# Side-chain swaps in a minibinder against a P27 family phage terminase small subunit

Target, a P27 family phage terminase small subunit from Lactobacillaceae: MAQKPFKDQNGGRLSKDPPDYLGTIAKATWRKIVPFLEGEGKVQRIDANLVEIYCTQYELYRNSYDHVKKHGEATAVYKSLQNASGEIIGKDFLAWKKNPMVQTNDAASKSLIKVGSELGLSPKSRSDLMQLIQPKQKDKKSLAEKLKEGAGDF

Starting binder, 92 residues: SGEEADEARDESVVNSLIPLMARFRDAVEAKGDALTVDELDDFFDGARAGFDRIFDAVSDDFDLLILADEGFDMAKPYYRRTRRRAARREAQ

The two are predicted to dock like this:
């Protein structure tokens, strides 16, 4: 007996649960956007790979942005000046070295726009999606620890 | 204030997740070796409904979504391991 094609499983709808292998931000993104995408009526289970890409690119976008925020967009690189014995006696400015996460962040943001378009979303819907996924700043370390302690071992 | 309301919401979410997860685990463990696959699936469906309500309630807050999903990620592997054990018992 043949199994249903993938596109027909789950009534043709996206799974409410993200794929288990996704990172934490990507999983939260999936849970946040899937109800919105199904409300648009044009995104179906066959689009699951595009939705997954959107979620992973958003995670990359956030992580690369946080990395740039912490480390800066560029660092000064200096050339060491040496005497004839090879001893370092000073330094000269050589160049600015770019943080590679700047390019990664730019690529991720472009991918988000492209995948939104590939999902068939209108310009209004793409704007609404980008606003929906904006983060809020919170310290979650204490809450996560409380959850683990209160819930016990599984 | 907005800060105080945010802290109260954060604590309310944790205080909802803890008993939800505990009820699922306790129901499974109360059955012990008598647990069937069908019973386990019913227990998990109940827990899932609770998680879904929390996901909906915190959908505007990425950090609370991540926290709720962390709780679900603790329960889901436990469910899978338990299901394999129950299925083996039923096949004997």
């Amino acid at each position: 007996m043949a199994q249903k094609p993938f596109k027909d499983q789950n009534g043709g709808r996206l799974s409410k649960d993200p794929p288990d292998y996704l990172g934490t931000i990507a999983k939260a993104t999936w849970r946040k956007i899937v109800p919105f995408l199904e409300g648009e009526g044009k995104v179906q289970r066959i689009d699951a790979n595009l939705v997954e890409i959107y979620c992973t690119q958003y995670e990359l976008y956030r992580n690369s942005y946080d990395h740039v925020k912490k480390h800066g967009e560029a660092t000064a690189v200096y050339k060491s000046l040496q005497n004839a014995s090879g001893e370092i006696i000073g330094k000269d400015f050589l160049a600015w070295k770019k943080n590679p996460m700047v390019q990664t962040n730019d690529a991720a943001s472009k991918s988000l726009i492209k995948v939104g378009s590939e999902l068939g979303l209108s310009p209004k819907s793409r704007s609404d999606l980008m606003q929906l996924i904006q983060p809020k700043q919170k310290d979650k370390k204490s809450l996560a620890e409380k959850l683990k302690e209160g819930a016990g071992d599984f | 204030s907005g800060e105080e309301a945010d802290e109260a919401r954060d604590e309310s979410v944790v205080n909802s997740l803890i008993p939800l997860m505990a009820r699922f685990r306790d129901a499974v463990e109360a059955k012990g070796d008598a647990l069937t696959v069908d019973e386990l699936d019913d227990f998990f469906d109940g827990a899932r409904a609770g998680f879904d309500r929390i996901f909906d309630a915190v959908s505007d807050d990425f950090d609370l979504l991540i926290l709720a999903d962390e709780g679900f990620d603790m329960a889901k592997p436990y469910y899978r391991r338990t299901r394999r054990r129950a299925a083996r018992r039923e096949a004997q």

All structures and binding outcomes here are computed predictions, and nothing is measured in an assay.

The site has two main parts. Target residues T24 to K32, on a helix rich in positive charge, face binder F55, F62, L65, I66, D69 and D73, with acidic target D17 and D20 nearby. The target's C-terminal stretch presents L143, L147 and F154 to binder helices 1 and 3. Each round edits the incumbent, the best design so far.

## Round 1: F62A

F62A weakens predicted binding to the target. In the incumbent, this helix 3 ring nestles among target A28, T29, K32, Y58 and I133. With alanine, the binder cannot be placed reliably, probably because a methyl group leaves that pocket mostly empty. F62 stays.

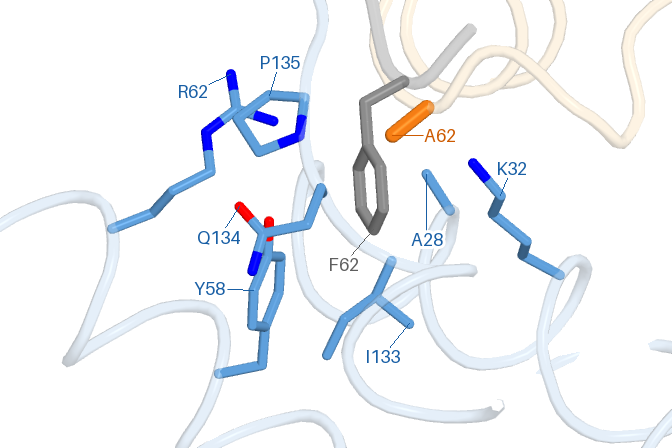
F62A, with the old side chain in gray, the new one in orange, and target residues including A28, K32, Y58 and I133 in blue. Here and below, any dashes link polar atoms that lie close in one sampled model; the text goes by what most predictions agree on, which may be fewer bonds.

## Round 2: L17V, R25K, F55H, E70D

Variant L17V/R25K/F55H/E70D is predicted to be a poorer binder and is dropped. Beforehand, binder L17 touches target L147, R25 hydrogen-bonds to the target A151 backbone, F55 rests against target R31, and E70 grazes target A144. Every replacement is smaller, so lost reach is plausible, but the variant's placement is too uncertain to tell.

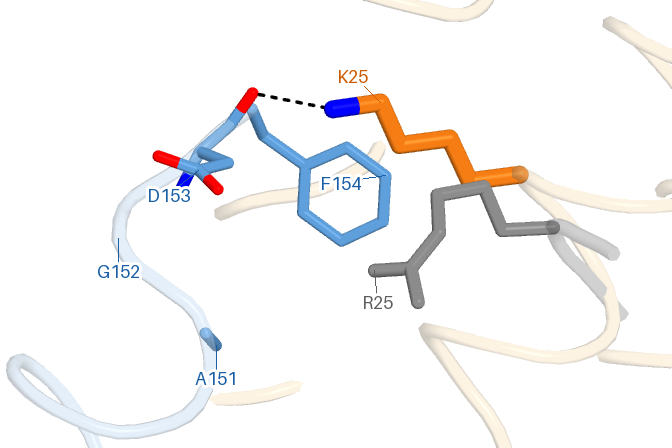
R25K beside target A151, G152, D153 and F154.

## Round 3: D69E

The D69E swap greatly boosts predicted affinity. On helix 3, aspartate already touches target K27 and forms a salt bridge with target R31. Glutamate keeps both and also reaches target T24, while binder D61 gains a salt bridge to target K140. The extra methylene probably lets the side chain lie more comfortably along the target helix. This becomes the incumbent.

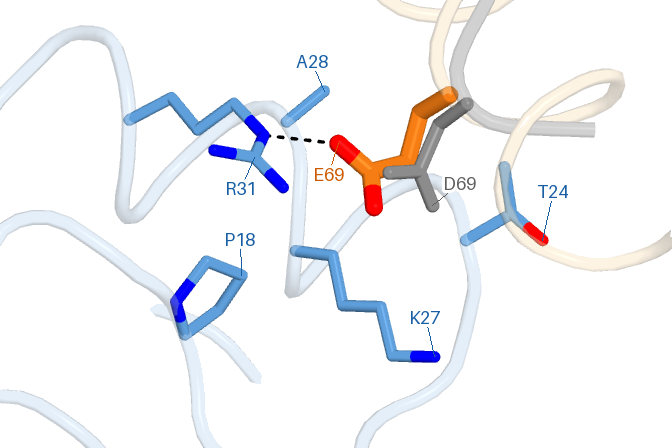
D69E with target T24, K27, A28 and R31.

## Round 4: D73Q

With D73Q, the modelled association deteriorates. Binder D73, a turn beyond E69, hydrogen-bonds to target T24 and pairs with the charge of target K27. Neutral glutamine loses the first link and reduces the second to a hydrogen bond, suggesting that negative charge matters here. D73 stays.

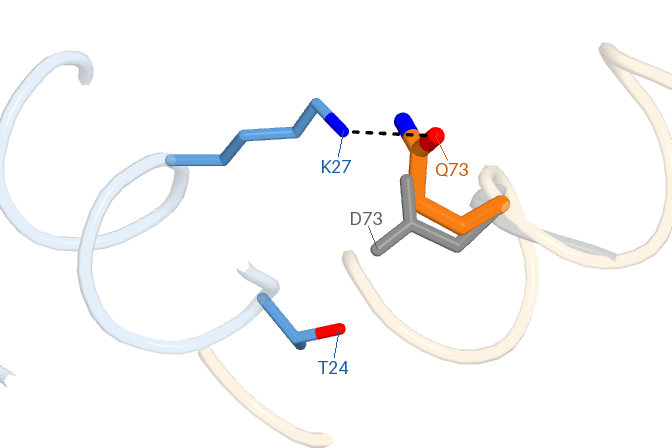
D73Q near target T24 and K27.

## Round 5: F55L, F62V, D63P

The F55L/F62V/D63P variant loses much of its predicted affinity and is set aside. No dependable complex emerges. Two rings shrink, and binder D63 gives up the carboxylate that pairs with target R62. Proline may also distort the start of helix 3, though the three effects cannot be separated.

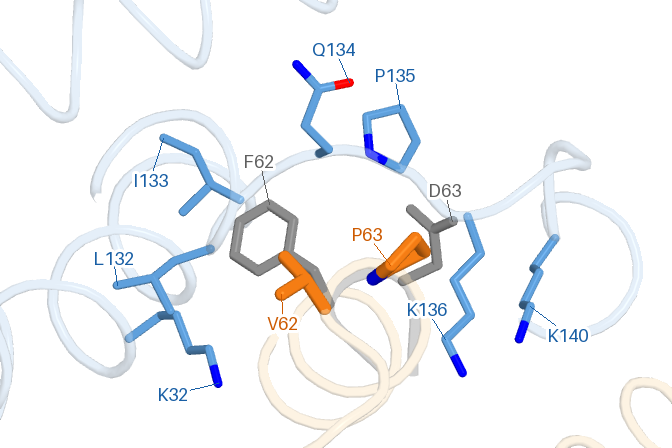
F62V and D63P laid onto the earlier pose, near target K32, I133, P135, K136 and K140.

## Round 6: R48Q, L67I, E70M, D73E

Carrying R48Q, L67I, E70M and D73E, the design is expected to bind about as tightly as the incumbent, which stays. Binder Q48 loses the salt bridge to target D17, and I67 no longer reaches target L147. Meanwhile, M70 lies against target A144, L147 and K148, and E73 preserves the charge pair with target K27. Gains and losses may cancel.

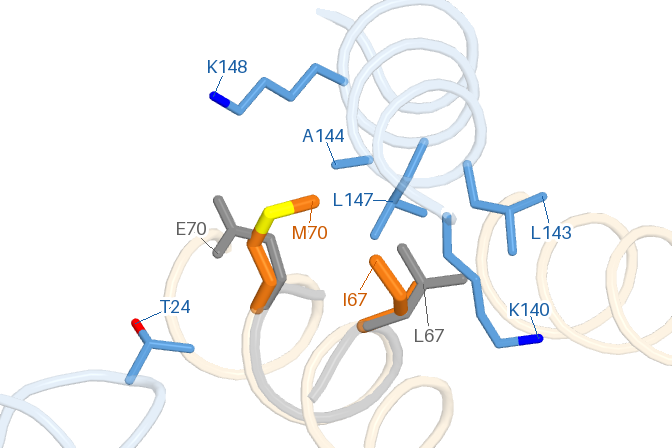
L67I and E70M with target L143, A144, L147 and K148.

## Round 7: I18V, D63M, L67M

Together, I18V, D63M and L67M sharply weaken predicted binding and are discarded. In the incumbent, I18 and L67 both touch target L147, and D63 pairs with target R62. Losing that charge while reshaping the hydrophobic face could be responsible, but the variant has no trustworthy pose to inspect.

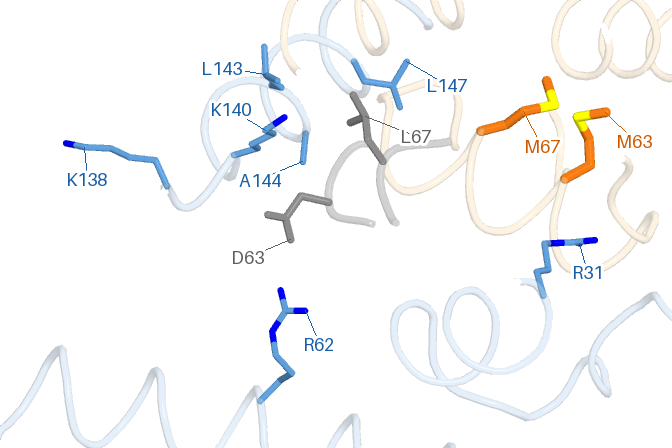
D63M and L67M laid onto the earlier pose, near target R62, K140, L143 and L147.

## Round 8: D61W, M74Q

Variant D61W/M74Q is modelled as a severely compromised binder, and its position on the target is unresolved. Tryptophan replaces a loop aspartate paired with target K140, while glutamine puts a polar amide where methionine meets target K148 and F154. Either could be costly, and neither is kept.

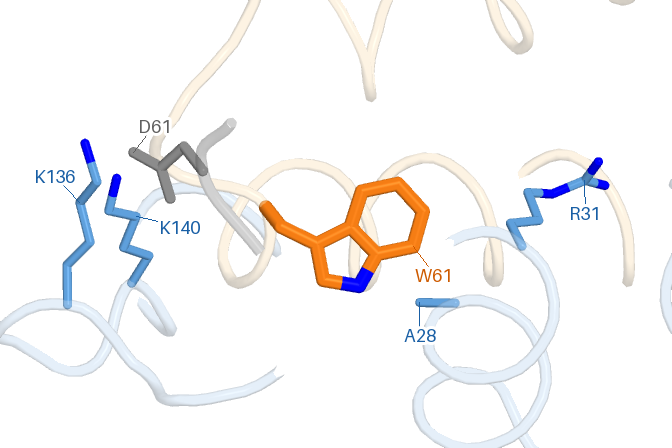
D61W laid onto the earlier pose, with target A28, R31, K136 and K140.

## Round 9: E11P, F62I, Y78M

The E11P, F62I and Y78M swaps compromise predicted affinity. Binder P11 loses a salt bridge to target K146, I62 misses target T29 and I133, and M78 lets go of target F154. The pose shifts and binder D10 and V14 leave target L143, perhaps because proline disturbs helix 1. The incumbent stands.

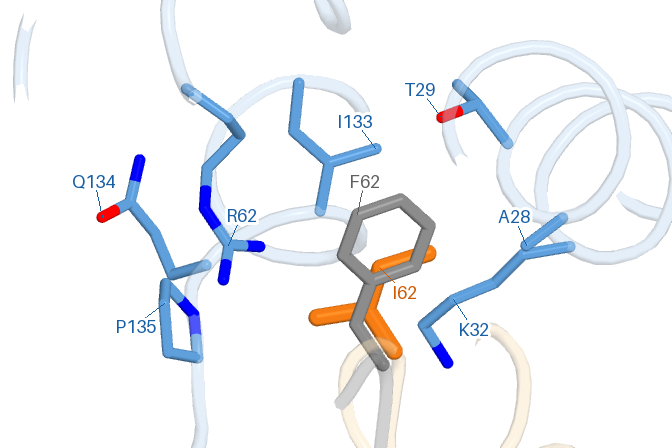
F62I, with the old binder laid onto the new pose, near target A28, T29, K32 and I133.

## Round 10: R48N, R81V

With R48N and R81V, the computed association worsens. R48 on helix 2 forms a salt bridge with target D17, and R81 on helix 3 hydrogen-bonds to the target F154 backbone. Neither replacement holds a steady contact, probably for want of arginine's length and charge. Both arginines stay.

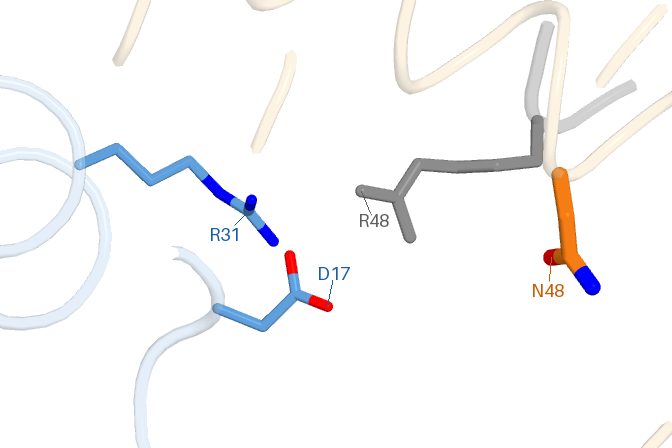
R48N near target D17 and R31.

## Round 11: F72L, A75V

The F72L/A75V variant gains predicted affinity and becomes the incumbent. On helix 3, F72 only brushes target R31, so little is given up when leucine makes no lasting contact. Valine at 75 presses against target F154, which alanine scarcely reaches, and binder R25 gains a hydrogen bond to the target D153 backbone. A better-held target tail may outweigh the salt bridges lost by binder D61 and D63, though neither swap is tested alone.

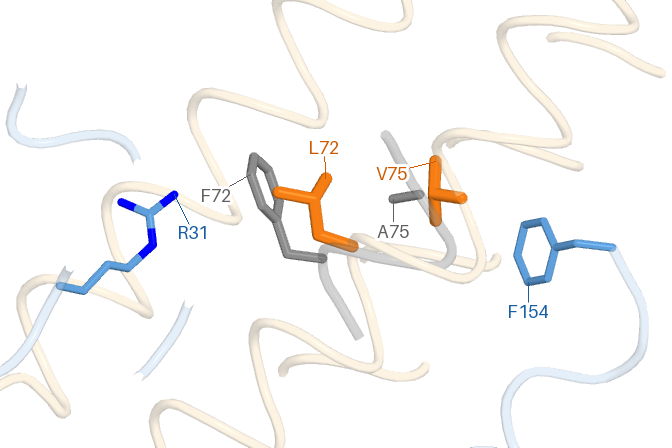
A75V and F72L with target R31 and F154.

## Round 12: D6P, D73Y, V75S, K76E

With D6P, D73Y, V75S and K76E, the design is predicted to bind far more loosely and is dropped. Binder Y73 loses the salt bridge to target K27, E76 loses the one to target D20, and S75 hardly reaches target F154. D6 has little contact to lose. The broken charge pairs and thinner hydrophobic contact probably add up.

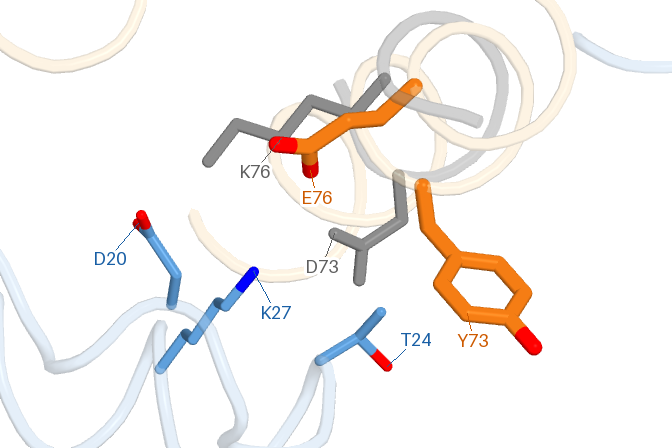
D73Y and K76E beside target D20, T24 and K27.

## Round 13: F62W

F62W weakens modelled binding. Tryptophan still meets target T29, K32, Y58 and I133 but loses target A28. The larger ring system seems to fit this pocket less well, so extra bulk brings no benefit. F62 stays.

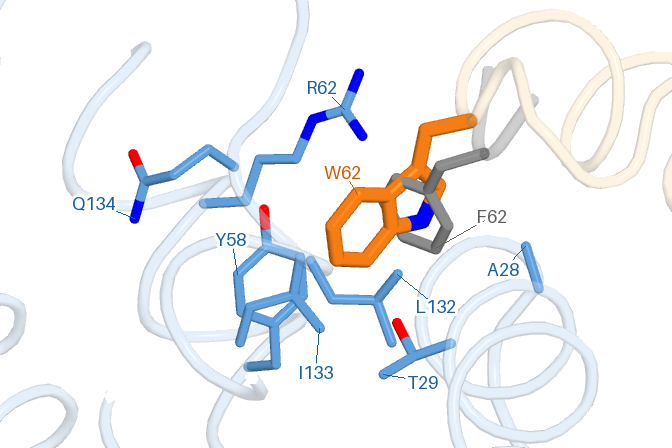
F62W among target A28, T29, Y58 and I133.

## Round 14: E11W, D60W

Variant E11W/D60W is computed to be a weaker binder and is not kept. W11 trades a salt bridge with target K146 for nonpolar contact with target L143 and K146, while binder M21 loses target L147. In the loop, W60 retains a backbone hydrogen bond to target K32, but its ring adds no contact. The lost charge pair or an exposed ring could account for the decline.

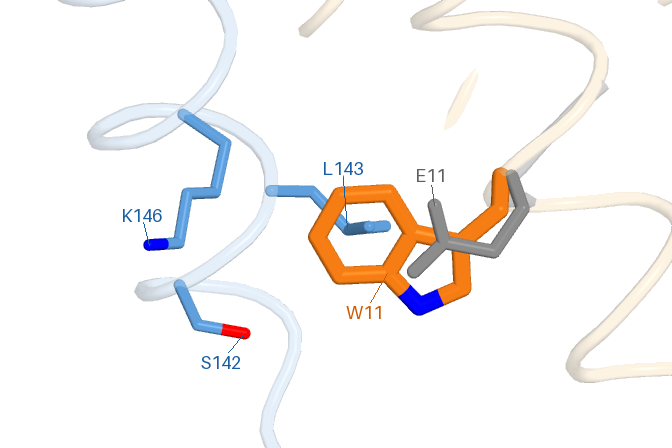
E11W with target S142, L143 and K146.

## Round 15: F62L, L67I, E69Q

The F62L, L67I and E69Q swaps boost predicted affinity, and all carry forward. Local contacts do not readily explain this: L62 loses target T29, I67 loses target L147, and Q69 holds target R31 by a hydrogen bond instead of a salt bridge. The benefit may lie elsewhere, as binder D10 and D61 gain contacts with target K140, and V14 with target K146.

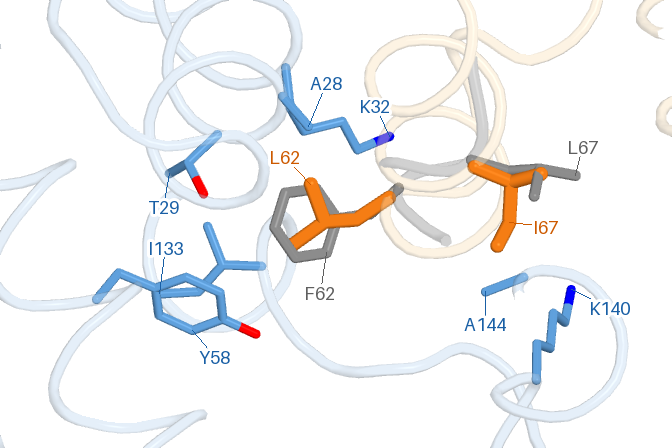
F62L and L67I with target A28, K32, Y58, I133 and A144.

## Round 16: D6E, G46A, L65F

With D6E, G46A and L65F, the predicted association deteriorates, so the incumbent stays. Binder E6 gains salt bridges to target K136 and K140, F65 touches target R31 as well as K32, and position 46 remains off the interface. Binder D60 loses its backbone hydrogen bond to target K32, but overall the contacts leave this result unexplained.

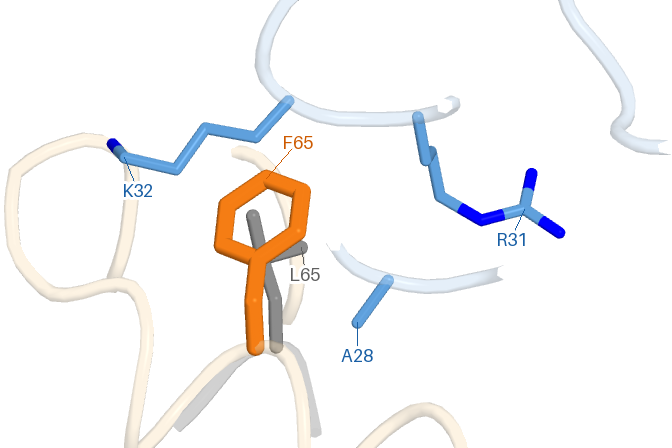
L65F beside target A28, R31 and K32.

## Round 17: L62F, L65F, Q69E, R80H

The L62F/L65F/Q69E/R80H variant gains computed affinity and takes over as incumbent. F62 recovers target T29, E69 restores the salt bridge to target R31, and F65 spreads across target A28, R31 and K32. H80 gives up a salt bridge with target D20. Fuller coverage of the target helix may compensate, but no single swap can take the credit, and L65F also belongs to the weaker round 16 variant.

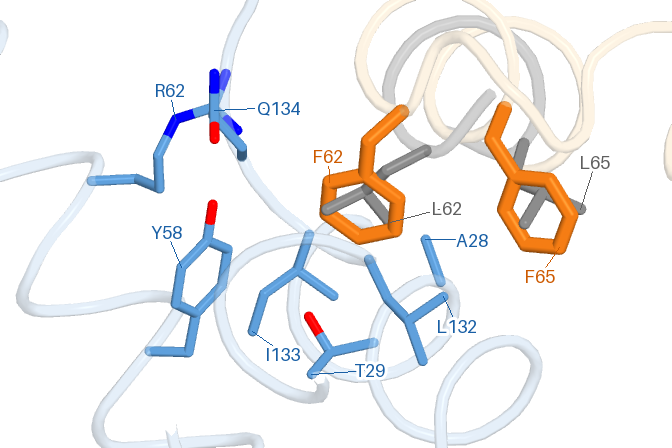
L62F and L65F with target A28, T29, Y58 and I133.

## Round 18: Y78L

With Y78L, the design is expected to bind much like the incumbent. Leucine on helix 3 contacts target F154 as tyrosine does, suggesting that hydrophobic bulk suffices without the ring or hydroxyl. Y78 stays.

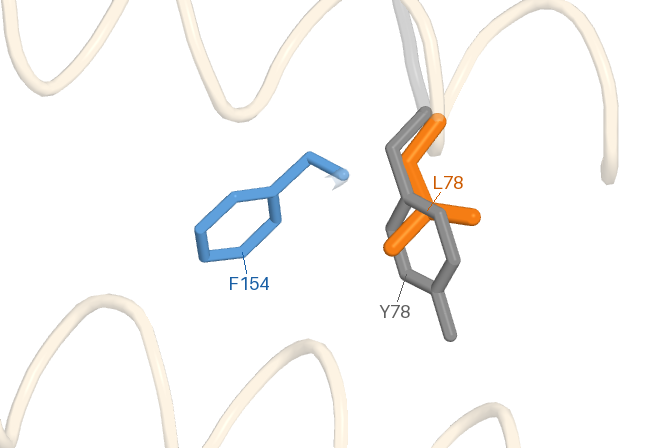
Y78L against target F154.

## The final design and what the target favors

The best design comes from round 17: SGEEADEARDESVVNSLIPLMARFRDAVEAKGDALTVDELDDFFDGARAGFDRIFDAVSDDFDLFIIAEEGLDMVKPYYHRTRRRAARREAQ

It differs from the start by L65F, L67I, D69E, F72L, A75V and R80H. Its predicted binding is far better, and its interface is modelled with confidence.

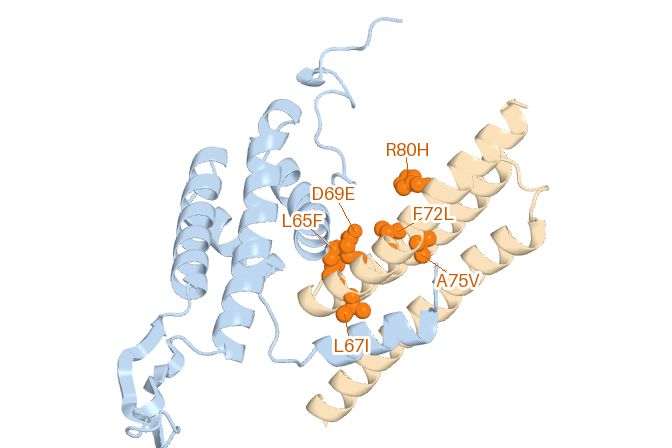
The final complex, with the target in pale blue, the binder in pale orange, and side chains that differ from the start as orange spheres.

The clearest preferences lie on binder helix 3. At 62, in the pocket formed by target A28, T29, K32, Y58 and I133, the predictions favor phenylalanine over both alanine and tryptophan, with leucine workable in combination. At 69, facing target K27 and R31, they favor glutamate's reach over aspartate, and similarly long glutamine also works in combination. At 73 they favor an acid to pair with target K27.

Around target L143, L147 and F154, the favored designs offer a hydrophobic face built from binder V14, L17, M21, I67, V75 and either tyrosine or leucine at 78. Binder E11, R25, R48, D61, D63, K76 and R81 add polar links, though the evidence for these comes from combined swaps.

The predictions argue against a tiny or oversized side chain at 62 and against neutralizing 73. Less certainly, they disfavor prolines in the helices, polar residues at 74 and 75, and stripping several polar links at once.